A binder at this site faces a mixed chemical problem: it has to cover leucine, isoleucine and tyrosine side chains while leaving the charged groups around them paired or in water. The target is the putative uridine kinase C227.14 of Schizosaccharomyces pombe, and the binder is a nanobody.

Target sequence: MALQVDAPDVSSYDELYNRAVELLKHQQRVLIGLAGGPGSGKSTLCAILAKAWNERFGSEIVKIIPMDGFHYSLEELDRFDNPEKARALRGAEWTFDADLFYSLVRLMKKITDRELYAPSFDHAIGDPVVDDICVEPKNRILIFEGNYLLLNKPPWSDACKLYDIKAYLPVEHSVARARVAHRHLVSGLCATEEEAIERTDRNDMINLTFVEKNMVTPDIVLQQLRLKTVKTSSL

Starting nanobody: QWQLVESGGGLVQAGGSLRLSCTASGFTFSRYYMGWYRQTAGNEREWVAFITWGGKTTYADSVKGRFTISRDNAKNTVYLQMNSLKPEDTAVYYCAKIDYEGSFDYWGQGTPVTVSS

Here is the predicted structure of the unmutated complex.
């Protein structure tokens, strides 16, 4: 399935690019923390930006590090006090290994002259894949993307002190709700549309509201994507 | 309080092998990169090898193909297998817990390695 983007207002994307390029004149690596709640389209935006910027530079100067690789594994969730609750509410802030994420941000900021690795998340397996993302010295712009990157709660807020640029992608709640519910249905997490909507309301929309109410001030607020040919965006 | 205790150093002839060990305590060992550094008299410490949380390894060019870093998370231990040793490998070897602040302030006493020609 190909995603298409309507000709969006790109001024905020250009601002992000221009700030990152200016910093590259003075430092080896630039860290961008790009936050958005569930259903914001942050992963799609990051992929579009990385492709465009890498093409401009003629090299893989941008590397994306999704926060979803820092989910606690299902095995780890099973060791929580209430494993049924932890699995049911997976995606909530406390179901991510925030300390490990903060440790990675510190490493990537400090060590720029050798290969480092970050975990990814395999949606087919439903679990993290350790060391799946290779970060090389040529990757001078790192975009961390996820729900909680700008959360005003330690250690997420400690990681904010390390990002060179804090970016936020807002989303209207009706748009987010429809996107997330569709994703639950097509991924097989929910068997029916009604189940998908209920799960979205009980989990993902609560997480979206939590992010909106508890974030540090971003440096840049990004314009939302318009996904043209996707029927699932019928809100 | 966390600790790192290196062992396994000694005197060896060029072309020989040594295996260094570093036992860690006081932190959740499996959640950190671990590494080896070395230092000769009058010089800054130089990086030798890293091992990630999941066991992927990276090496300095000067030791690639000769040294192997490994870890045993159940024993909280990181190893450095050093083969085909050269006189220029002579140094005090330190293991390190790798993070932004810990990699510079938290070193063990090291284990000396001397490679005779």
């Amino acid at each position: 399935m190909a995603l298409q983007v309507d000709a969006p207002d790109v001024s905020s994307y250009d601002e992000l690019y221009n700030r990152a390029v200016e910093l590259l004149k003075h430092q080896q690596r630039v860290l961008i923390g790009l936050a958005g709640g569930p259903g914001s389209g942050k992963s799609t935006l990051c992929a579009i930006l990385a492709k465009a910027w890498n093409e401009r530079f003629g090299s893989e100067i941008v590397k994306i590090i999704p926060m979803d690789g820092f989910h606690y594994s299902l095995e780890e969730l099973d060791r929580f006090d209430n494993p049924e609750k932890a699995r049911a509410l997976r995606g909530a802030e406390w179901t991510f290994d925030a300390d490990l994420f903060y440790s990675l941000v510190r490493l990537m900021k400090k060590i720029t002259d050798r290969e480092l690795y970050a975990p990814s998340f395999d949606h087919a397996i439903g679990d993290p894949v350790v060391d799946d993302i290779c970060v090389e010295p040529k990757n001078r712009i790192l975009i961390f993307e996820g729900n909680y990157l700008l959360l005003n709660k330690p250690p997420w807020s400690d990681a904010c002190k390390l990002y060179d640029i804090k970016a936020y992608l807002p989303v209207e709640h009706s748009v987010a709700r429809a996107r997330v519910a569709h994703r639950h249905l097509v991924s097989g997490l929910c068997a029916t549309e009604e189940e998908a909507i209920e799960r979205t309301d009980r989990n993902d929309m609560i997480n979206l509201t939590f992010v909106e109410k508890n974030m540090v001030t971003p440096d840049i607020v990004l314009q939302q994507l318009r996904l043209k040919t996707v029927k699932t965006s019928s809100l | 309080q966390w600790q790192l205790v290196e062992s396994g150093g000694g005197l060896v002839q060029a072309g020989g092998s040594l295996r260094l060990s570093c036992t860690a305590s006081g932190f959740t060992f499996s959640r950190y990169y671990m590494g080896w550094y070395r230092q000769t008299a009058g010089n800054e410490r130089e990086w030798v090898a890293f091992i990630t949380w999941g066991g992927k390894t990276t090496y300095a060019d000067s030791v690639k193909g000769r040294f192997t870093i490994s870890r045993d998370n159940a024993k909280n231990t990181v190893y450095l297998q050093m083969n085909s040793l050269k006189p220029e490998d002579t140094a005090v070897y330190y293991c390190a817990k790798i993070d932004y602040e810990g990699s510079f302030d938290y070193w063990g006493q090291g284990t000396p390695v001397t490679v005779s020609s």

All structures and changes in binding described here come from computation, not experiment. Residues are numbered sequentially along each chain, without an antibody numbering scheme. Replacements are always in the binder, and target residues are marked as such. Each variant is made from, and compared with, the best design so far, called the baseline.

## Variant 1: position 50

The starting nanobody has no reliable placement on the target, so its contacts are unknown. What does changing Phe50 to Tyr, which adds a hydroxyl in CDR2, do?

Result: Predicted binding is about the same, and the baseline stays. The placement remains uncertain, leaving no contacts to interpret.

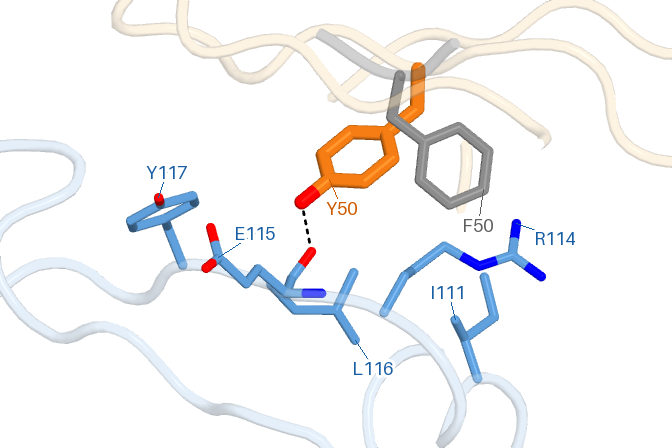
Phe50 to Tyr, with the old side chain gray, the new one orange, and target Ile111, Arg114, Glu115, Leu116 and Tyr117 blue. In every panel, a dashed line is a polar contact in that particular model; the text counts only contacts that most of the models share.

## Variant 2: position 52

Thr52, also in CDR2, has no known partners either. How does changing Thr52 to His, a larger polar residue, fare?

Result: The variant underperforms in silico and is dropped. Without a dependable model of the complex, the cause is unclear.

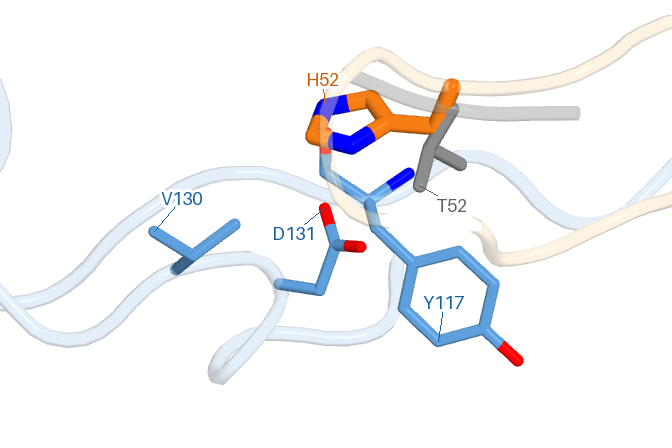
Thr52 to His, with target Tyr117, Val130 and Asp131.

## Variant 3: position 99

In CDR3, still without assigned contacts, Asp99 to Pro trades a negative charge for a rigid ring. What follows?

Result: Computed binding goes up, and this becomes the baseline. The nanobody now takes a defined position, with Pro99 against target Ser103 and Arg106 on a helix. Proline may steady the loop, or spare it the cost of burying a carboxylate.

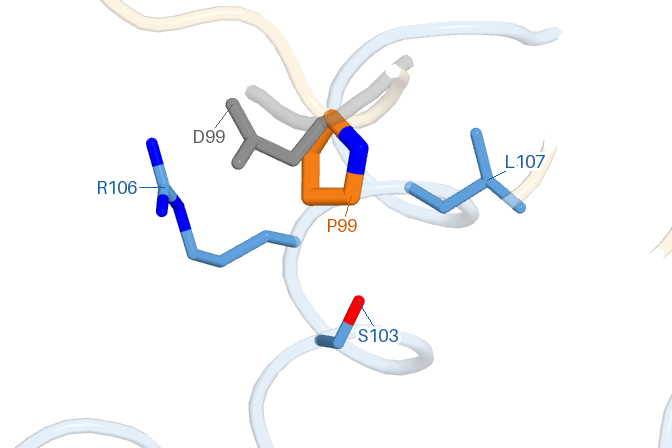
Asp99 to Pro, with target Ser103, Arg106 and Leu107.

## Variant 4: positions 58, 97, 98, 103 and 104

This variant combines Thr58 to Ile in CDR2 with Lys97 to Ala, Ile98 to Val, Ser103 to Asp and Phe104 to Tyr in CDR3. Thr58 rests on target Glu115, Ile98 grazes target Leu107 and Ile111, and the others lack consistent contacts. What is the net effect?

Result: It comes out ahead in the prediction, and all five replacements carry forward. Ile58 reaches target Tyr117 as well as Glu115, Val98 sits against target Leu107, and the rest stay unengaged. Better nonpolar packing is plausible, though no single replacement can take the credit.

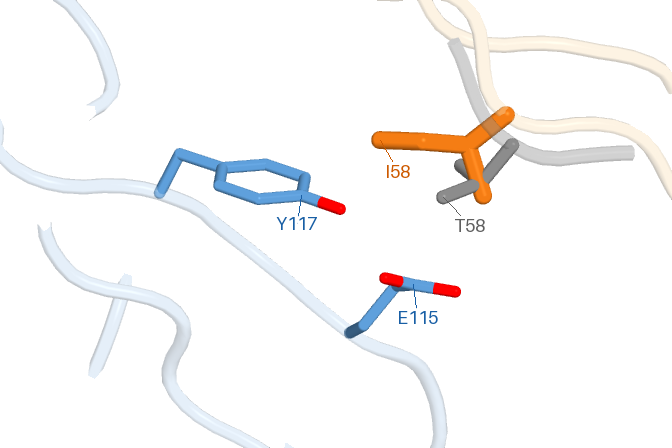
Thr58 to Ile, with target Glu115 and Tyr117.

## Variant 5: positions 58 and 101

Ile58 lies against target Glu115 and Tyr117, while Glu101 in CDR3 meets target Lys110 through packing and a backbone hydrogen bond. What comes of Ile58 to Thr with Glu101 to Pro?

Result: Predicted binding is weaker, so neither is kept. Thr58 only brushes target Arg114 and Glu115, and Pro101 skims target Arg106. The lost contacts apparently outweigh a new backbone hydrogen bond from binder Tyr100 to target Arg106.

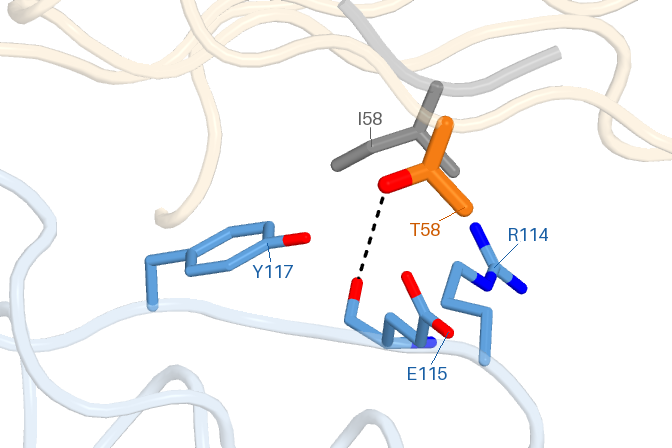
Ile58 to Thr, with target Arg114, Glu115 and Tyr117.

## Variant 6: positions 58 and 98

Ile58 covers target Glu115 and Tyr117, and Val98 contacts target Leu107. What if both revert, Ile58 to Thr and Val98 to Ile?

Result: Computed binding goes down sharply, and the baseline stands. The nanobody no longer has a reliable placement. Lost packing on target Tyr117 may contribute, but this pair alone cannot assign the blame.

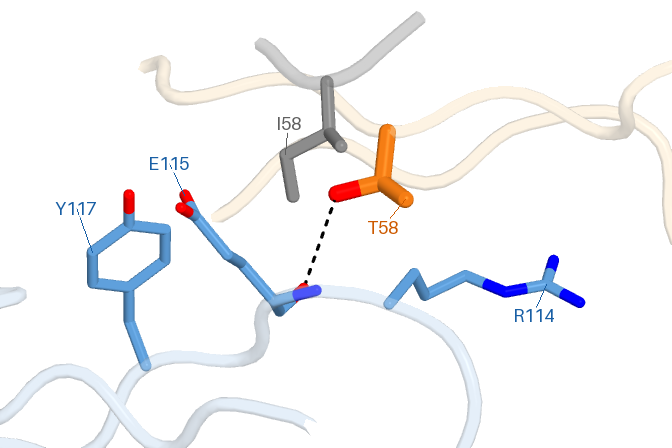
Ile58 to Thr, shown with target Arg114, Glu115 and Tyr117.

## Variant 7: positions 31, 56 and 99

Arg31 in CDR1 forms a salt bridge with target Asp97, and Lys56 in CDR2 lies along target Tyr117 and Asp131. Pro99 contacts target Arg106 and makes a backbone hydrogen bond to target Lys110. How do Arg31 to His, Lys56 to Asp and Pro99 to Asp fare together?

Result: The variant falls far behind in the prediction and is discarded. Its position on the target is unresolved. Likely reasons include removing positive charge near target aspartates and undoing the proline that helped earlier.

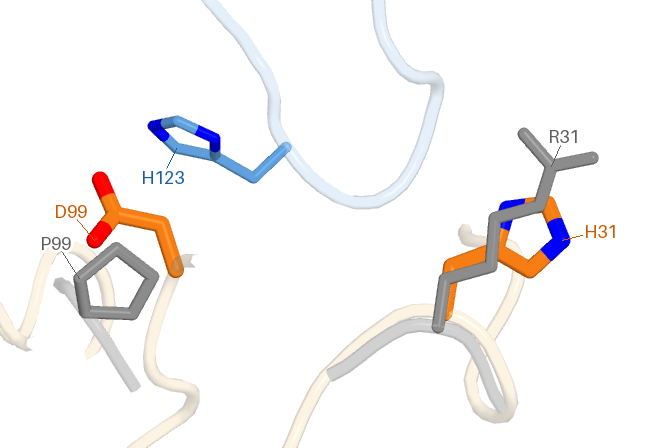
Pro99 to Asp and Arg31 to His, with the old binder overlaid on the new pose and target His123 drawn.

## Variant 8: position 98

Val98 sits against target Leu107. What does Val98 to Ile do alone?

Result: It probably underperforms in silico, so valine stays. Although larger, Ile98 only grazes target Leu107, suggesting a poorer fit in this version of the loop. The much larger loss in variant 6 therefore seems to depend on Thr58.

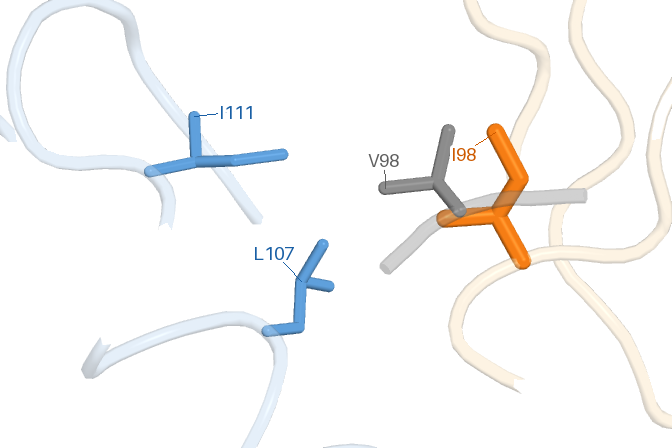
Val98 to Ile, with target Leu107 and Ile111.

## Variant 9: positions 98, 100, 101 and 103

Within CDR3, Val98 contacts target Leu107, Tyr100 packs and hydrogen bonds with target Arg106, Glu101 engages target Lys110, and Asp103 has no regular partner. What happens with Val98 to Ile, Tyr100 to Glu, Glu101 to Pro and Asp103 to Glu?

Result: Predicted binding is much stronger, giving a new baseline. Glu100 makes a backbone hydrogen bond to target Arg106 and a salt bridge with target Lys110. Ile98 rests on target Leu107, binder Arg31 gains target Leu100, and Pro101 and Glu103 make no lasting contact.

An acid plausibly suits this basic stretch of helix, and proline may shape the loop, but neither effect is isolated. Ile98 and Pro101 both appear in earlier losing variants, so their value may depend on their neighbours.

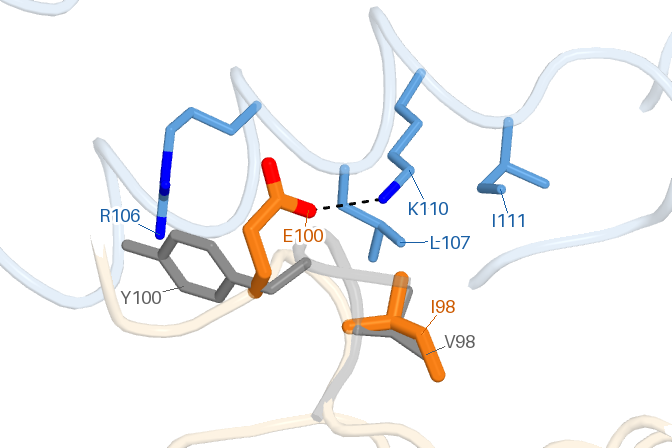
Tyr100 to Glu and Val98 to Ile, with target Arg106, Leu107, Lys110 and Ile111.

## Variant 10: position 30

Ser30 in CDR1 has no consistent contact with the target. Does Ser30 to Arg, adding length and positive charge, matter?

Result: Computed binding is essentially level, and serine stays. Arg30 forms a salt bridge with target Asp97. Binder Arg31 gains contacts with target Asp99 and Ser103, while packing on that serine passes from binder Pro99 to Trp53. The new ion pair may only just repay the cost of shedding water and ordering a flexible side chain.

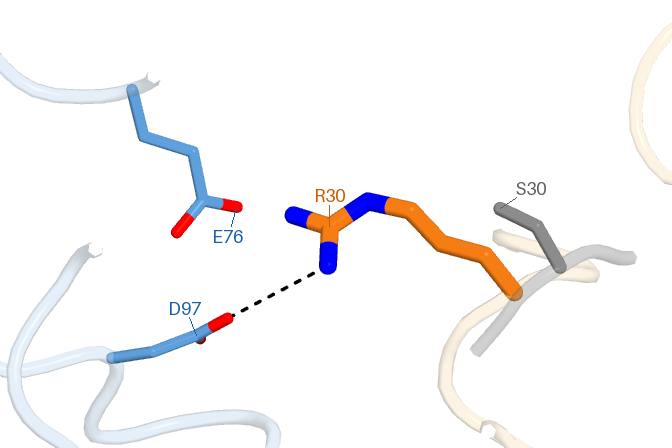
Ser30 to Arg, with target Glu76 and Asp97.

## Variant 11: positions 54, 56 and 99

Gly54 in CDR2 lightly touches target Val130 and Asp131, Lys56 lies along target Tyr117 and Asp131, and Pro99 meets target Ser103 and Arg106. What do Gly54 to Lys, Lys56 to Leu and Pro99 to Trp do?

Result: The variant underperforms badly in silico and is set aside. No trustworthy placement remains. Crowding at binder positions 54 and 99, or the lost charge at 56, could be responsible.

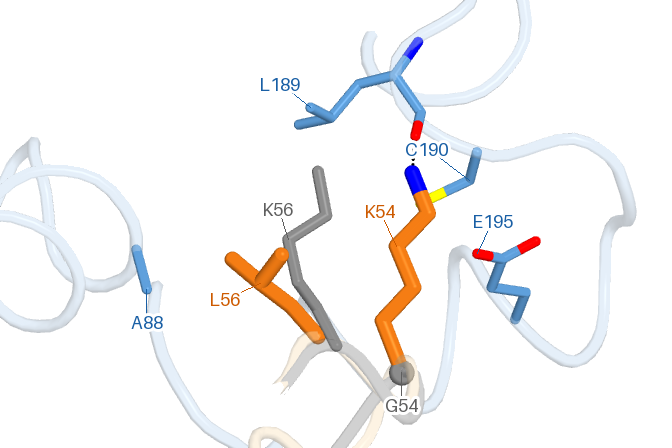
Gly54 to Lys and Lys56 to Leu, with the old binder overlaid on the new pose and target Ala88, Leu189, Cys190 and Glu195 drawn.

## Variant 12: positions 30, 97 and 103

Ser30 to Arg now accompanies Ala97 to Thr and Glu103 to Asp in CDR3. None of the outgoing residues regularly touches the target. How does the combination compare?

Result: It comes out behind in the prediction and is not kept. Arg30 pairs with target Glu76 and Asp97, and other binder residues gain contacts with target Ser103, Ile111 and Arg114. However, binder Phe50, Ile58 and Pro99 lose their packing on target Leu116, Tyr117 and Ser103, respectively. That packing may be worth more than the gains.

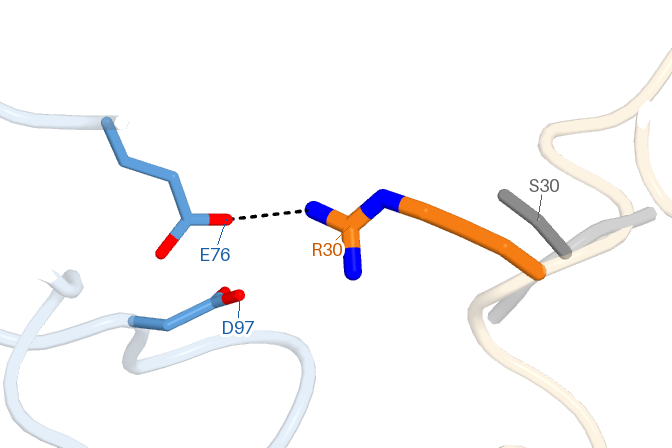
Ser30 to Arg, shown with target Glu76 and Asp97.

## Variant 13: positions 30, 96 and 103

Ala96, at the base of CDR3, also lacks a target partner. What about Ala96 to Val alongside Ser30 to Arg and Glu103 to Asp?

Result: Computed binding goes down, leaving the baseline in place. Arg30 and Arg31 gain salt bridges with target Asp97 and Asp99, respectively, and Arg31 hydrogen bonds to target Ser103. Binder Phe50 again loses target Leu116. Val96 stays off the target, so any effect it has is presumably indirect.

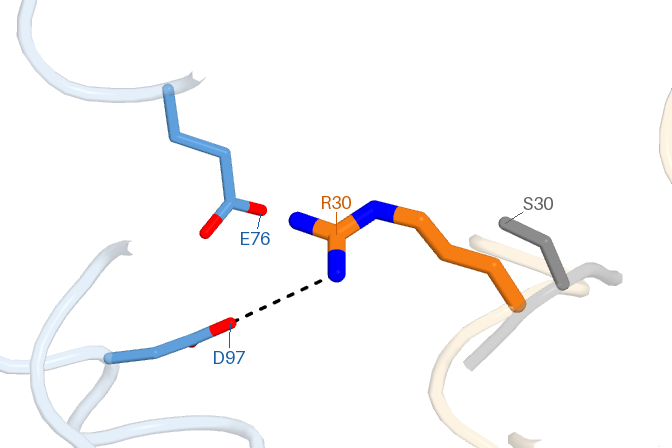
Ser30 to Arg, with target Glu76 and Asp97 drawn.

## Variant 14: positions 30 and 53

Trp53 in CDR2 rests on target Leu100 and Leu104, while Ser30 is unengaged. What follows from Trp53 to Leu with Ser30 to Arg?

Result: Predicted binding hardly moves, and neither replacement is retained. Leu53 only skims those leucines and target Val130 and Asp131. Binder Phe50, Thr52 and Ile58 lose some packing, while Arg30 forms salt bridges with target Glu76 and Asp97, and Arg31 adds one with target Asp99. Polar gains may offset the looser fit.

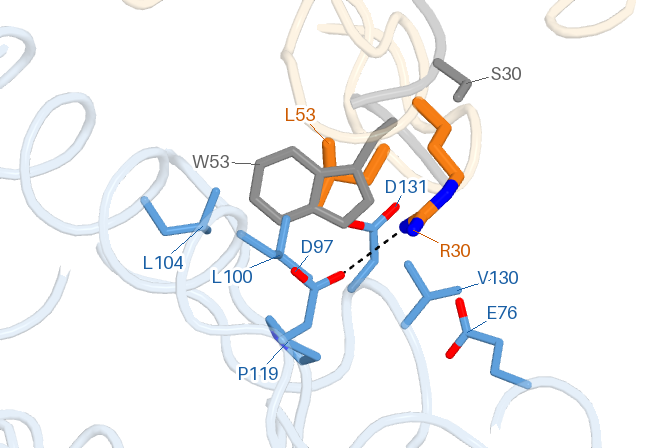
Trp53 to Leu and Ser30 to Arg, with target Glu76, Asp97, Leu100, Leu104, Val130 and Asp131.

## Variant 15: positions 53 and 103

Trp53 covers target Leu100 and Leu104, and Glu103 has no steady partner. How do Trp53 to Phe and Glu103 to Asp fare?

Result: The variant slightly outperforms the baseline in silico and replaces it. Phe53 keeps both leucines, and Asp103 stays unengaged. Binder Arg31 gains packing on target Asp99 and a backbone hydrogen bond to target Ser103, while binder Ile98 reaches target Ile111. The smaller ring may let nearby loops settle, although Asp103 could also contribute.

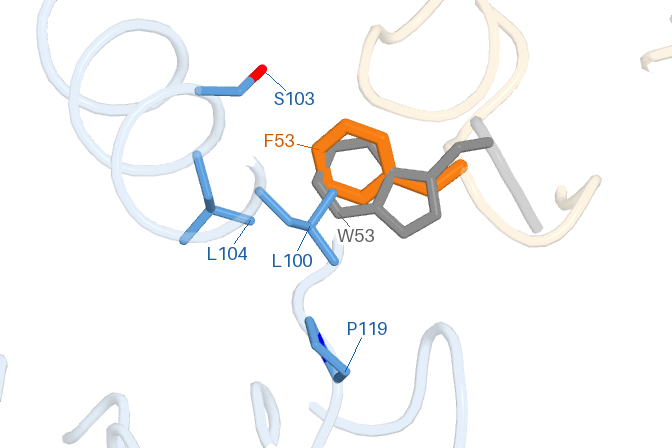
Trp53 to Phe, with target Leu100, Ser103, Leu104 and Pro119.

## Variant 16: positions 50 and 53

Phe50 nestles against target Ile111, Arg114 and Leu116, and Phe53 against target Leu100 and Leu104. What happens when both rings grow, Phe50 to Trp and Phe53 to Trp?

Result: Predicted binding is far weaker, so both phenylalanines stay. The tryptophans touch the same residues, so the contacts do not explain the loss. Since earlier baselines tolerate Trp53, strain at position 50 is the likelier cause, though it is not tested alone.

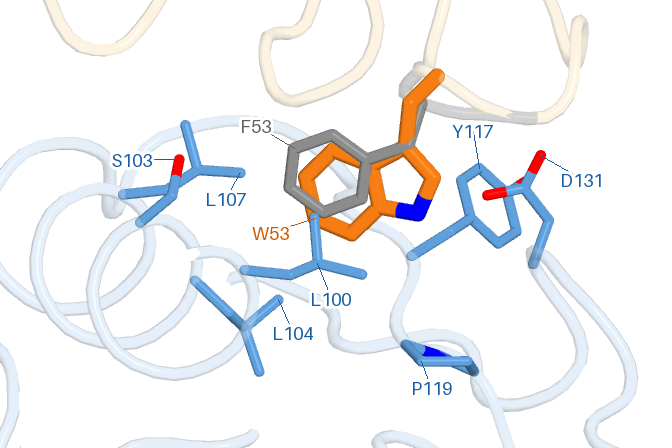
Phe53 to Trp, with target Leu100, Leu104, Leu107 and Tyr117 among the residues drawn.

## Variant 17: positions 53, 102 and 103

Phe53 contacts target Leu100 and Leu104. In CDR3, Gly102 brushes target Arg106 and Asp103 has no partner. What do Phe53 to Trp, Gly102 to Thr and Asp103 to Gly produce?

Result: The variant comes out behind in the prediction, and the baseline holds. Trp53 adds target Phe70, binder Gly54 gains a backbone hydrogen bond to target Asp131, and Gly103 brushes target Arg106 while Thr102 is unengaged. The contacts that binder Arg31 and Ile98 gained in variant 15 disappear, perhaps because the larger ring or relocated glycine shifts the loops.

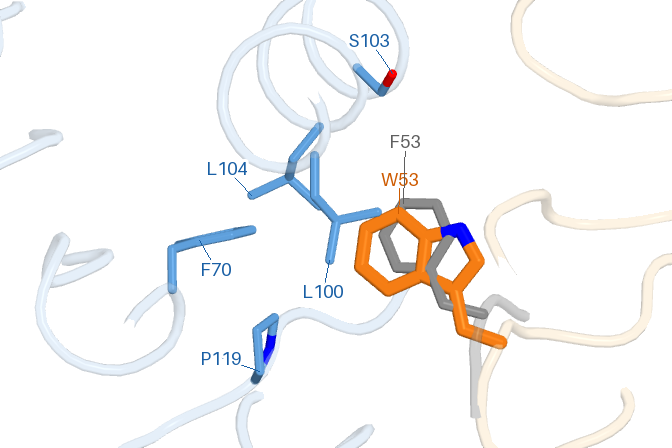
Phe53 to Trp, with target Phe70, Leu100, Ser103, Leu104 and Pro119.

## What this target wants

The best design overall is variant 15, with a confidently modelled interface and much stronger predicted binding than the start. It carries Trp53 to Phe, Thr58 to Ile, Lys97 to Ala, Asp99 to Pro, Tyr100 to Glu, Glu101 to Pro and Ser103 to Asp.

Final sequence: QWQLVESGGGLVQAGGSLRLSCTASGFTFSRYYMGWYRQTAGNEREWVAFITFGGKTIYADSVKGRFTISRDNAKNTVYLQMNSLKPEDTAVYYCAAIPEPGDYDYWGQGTPVTVSS

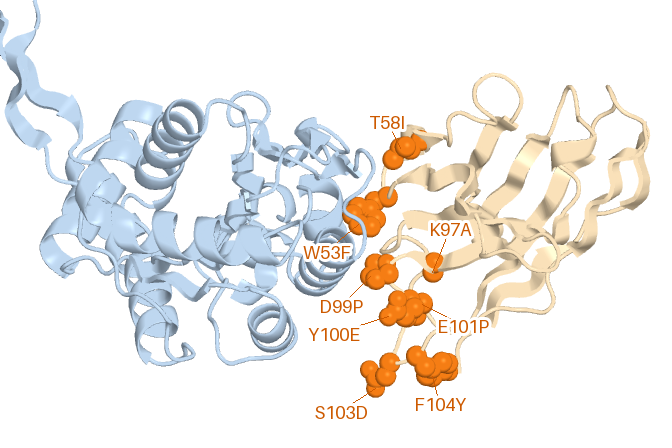
The final complex, with the target pale blue, the binder pale orange, and side chains that differ from the start as orange spheres.

The predictions favor a nonpolar centre of moderately sized side chains: Phe50 on target Ile111, Arg114 and Leu116, Phe53 on target Leu100 and Leu104, Ile58 on target Glu115 and Tyr117, and Ile98 on target Leu107 and Ile111. Binder Tyr33 covers target Leu107 and Leu116 and hydrogen bonds to the backbone of target Tyr117, while framework Trp47 supports target Arg114.

Along the target helix, they favor a compact, rigid Pro99, the only replacement that helps when tried alone. Around it they favor complementary polar groups: acidic Glu100 by target Lys110, basic Arg31 by target Asp97 and Asp99, and Thr52 and Lys56 by target Asp131.

The predictions disfavor aspartate at binder position 99, threonine at 58, and tryptophan at both 50 and 53, as well as the combinations that replace Lys56 and Pro99 together. An extra salt bridge from binder position 30 brings no computed gain, so preserving the central packing appears to matter more than adding charge at the edge.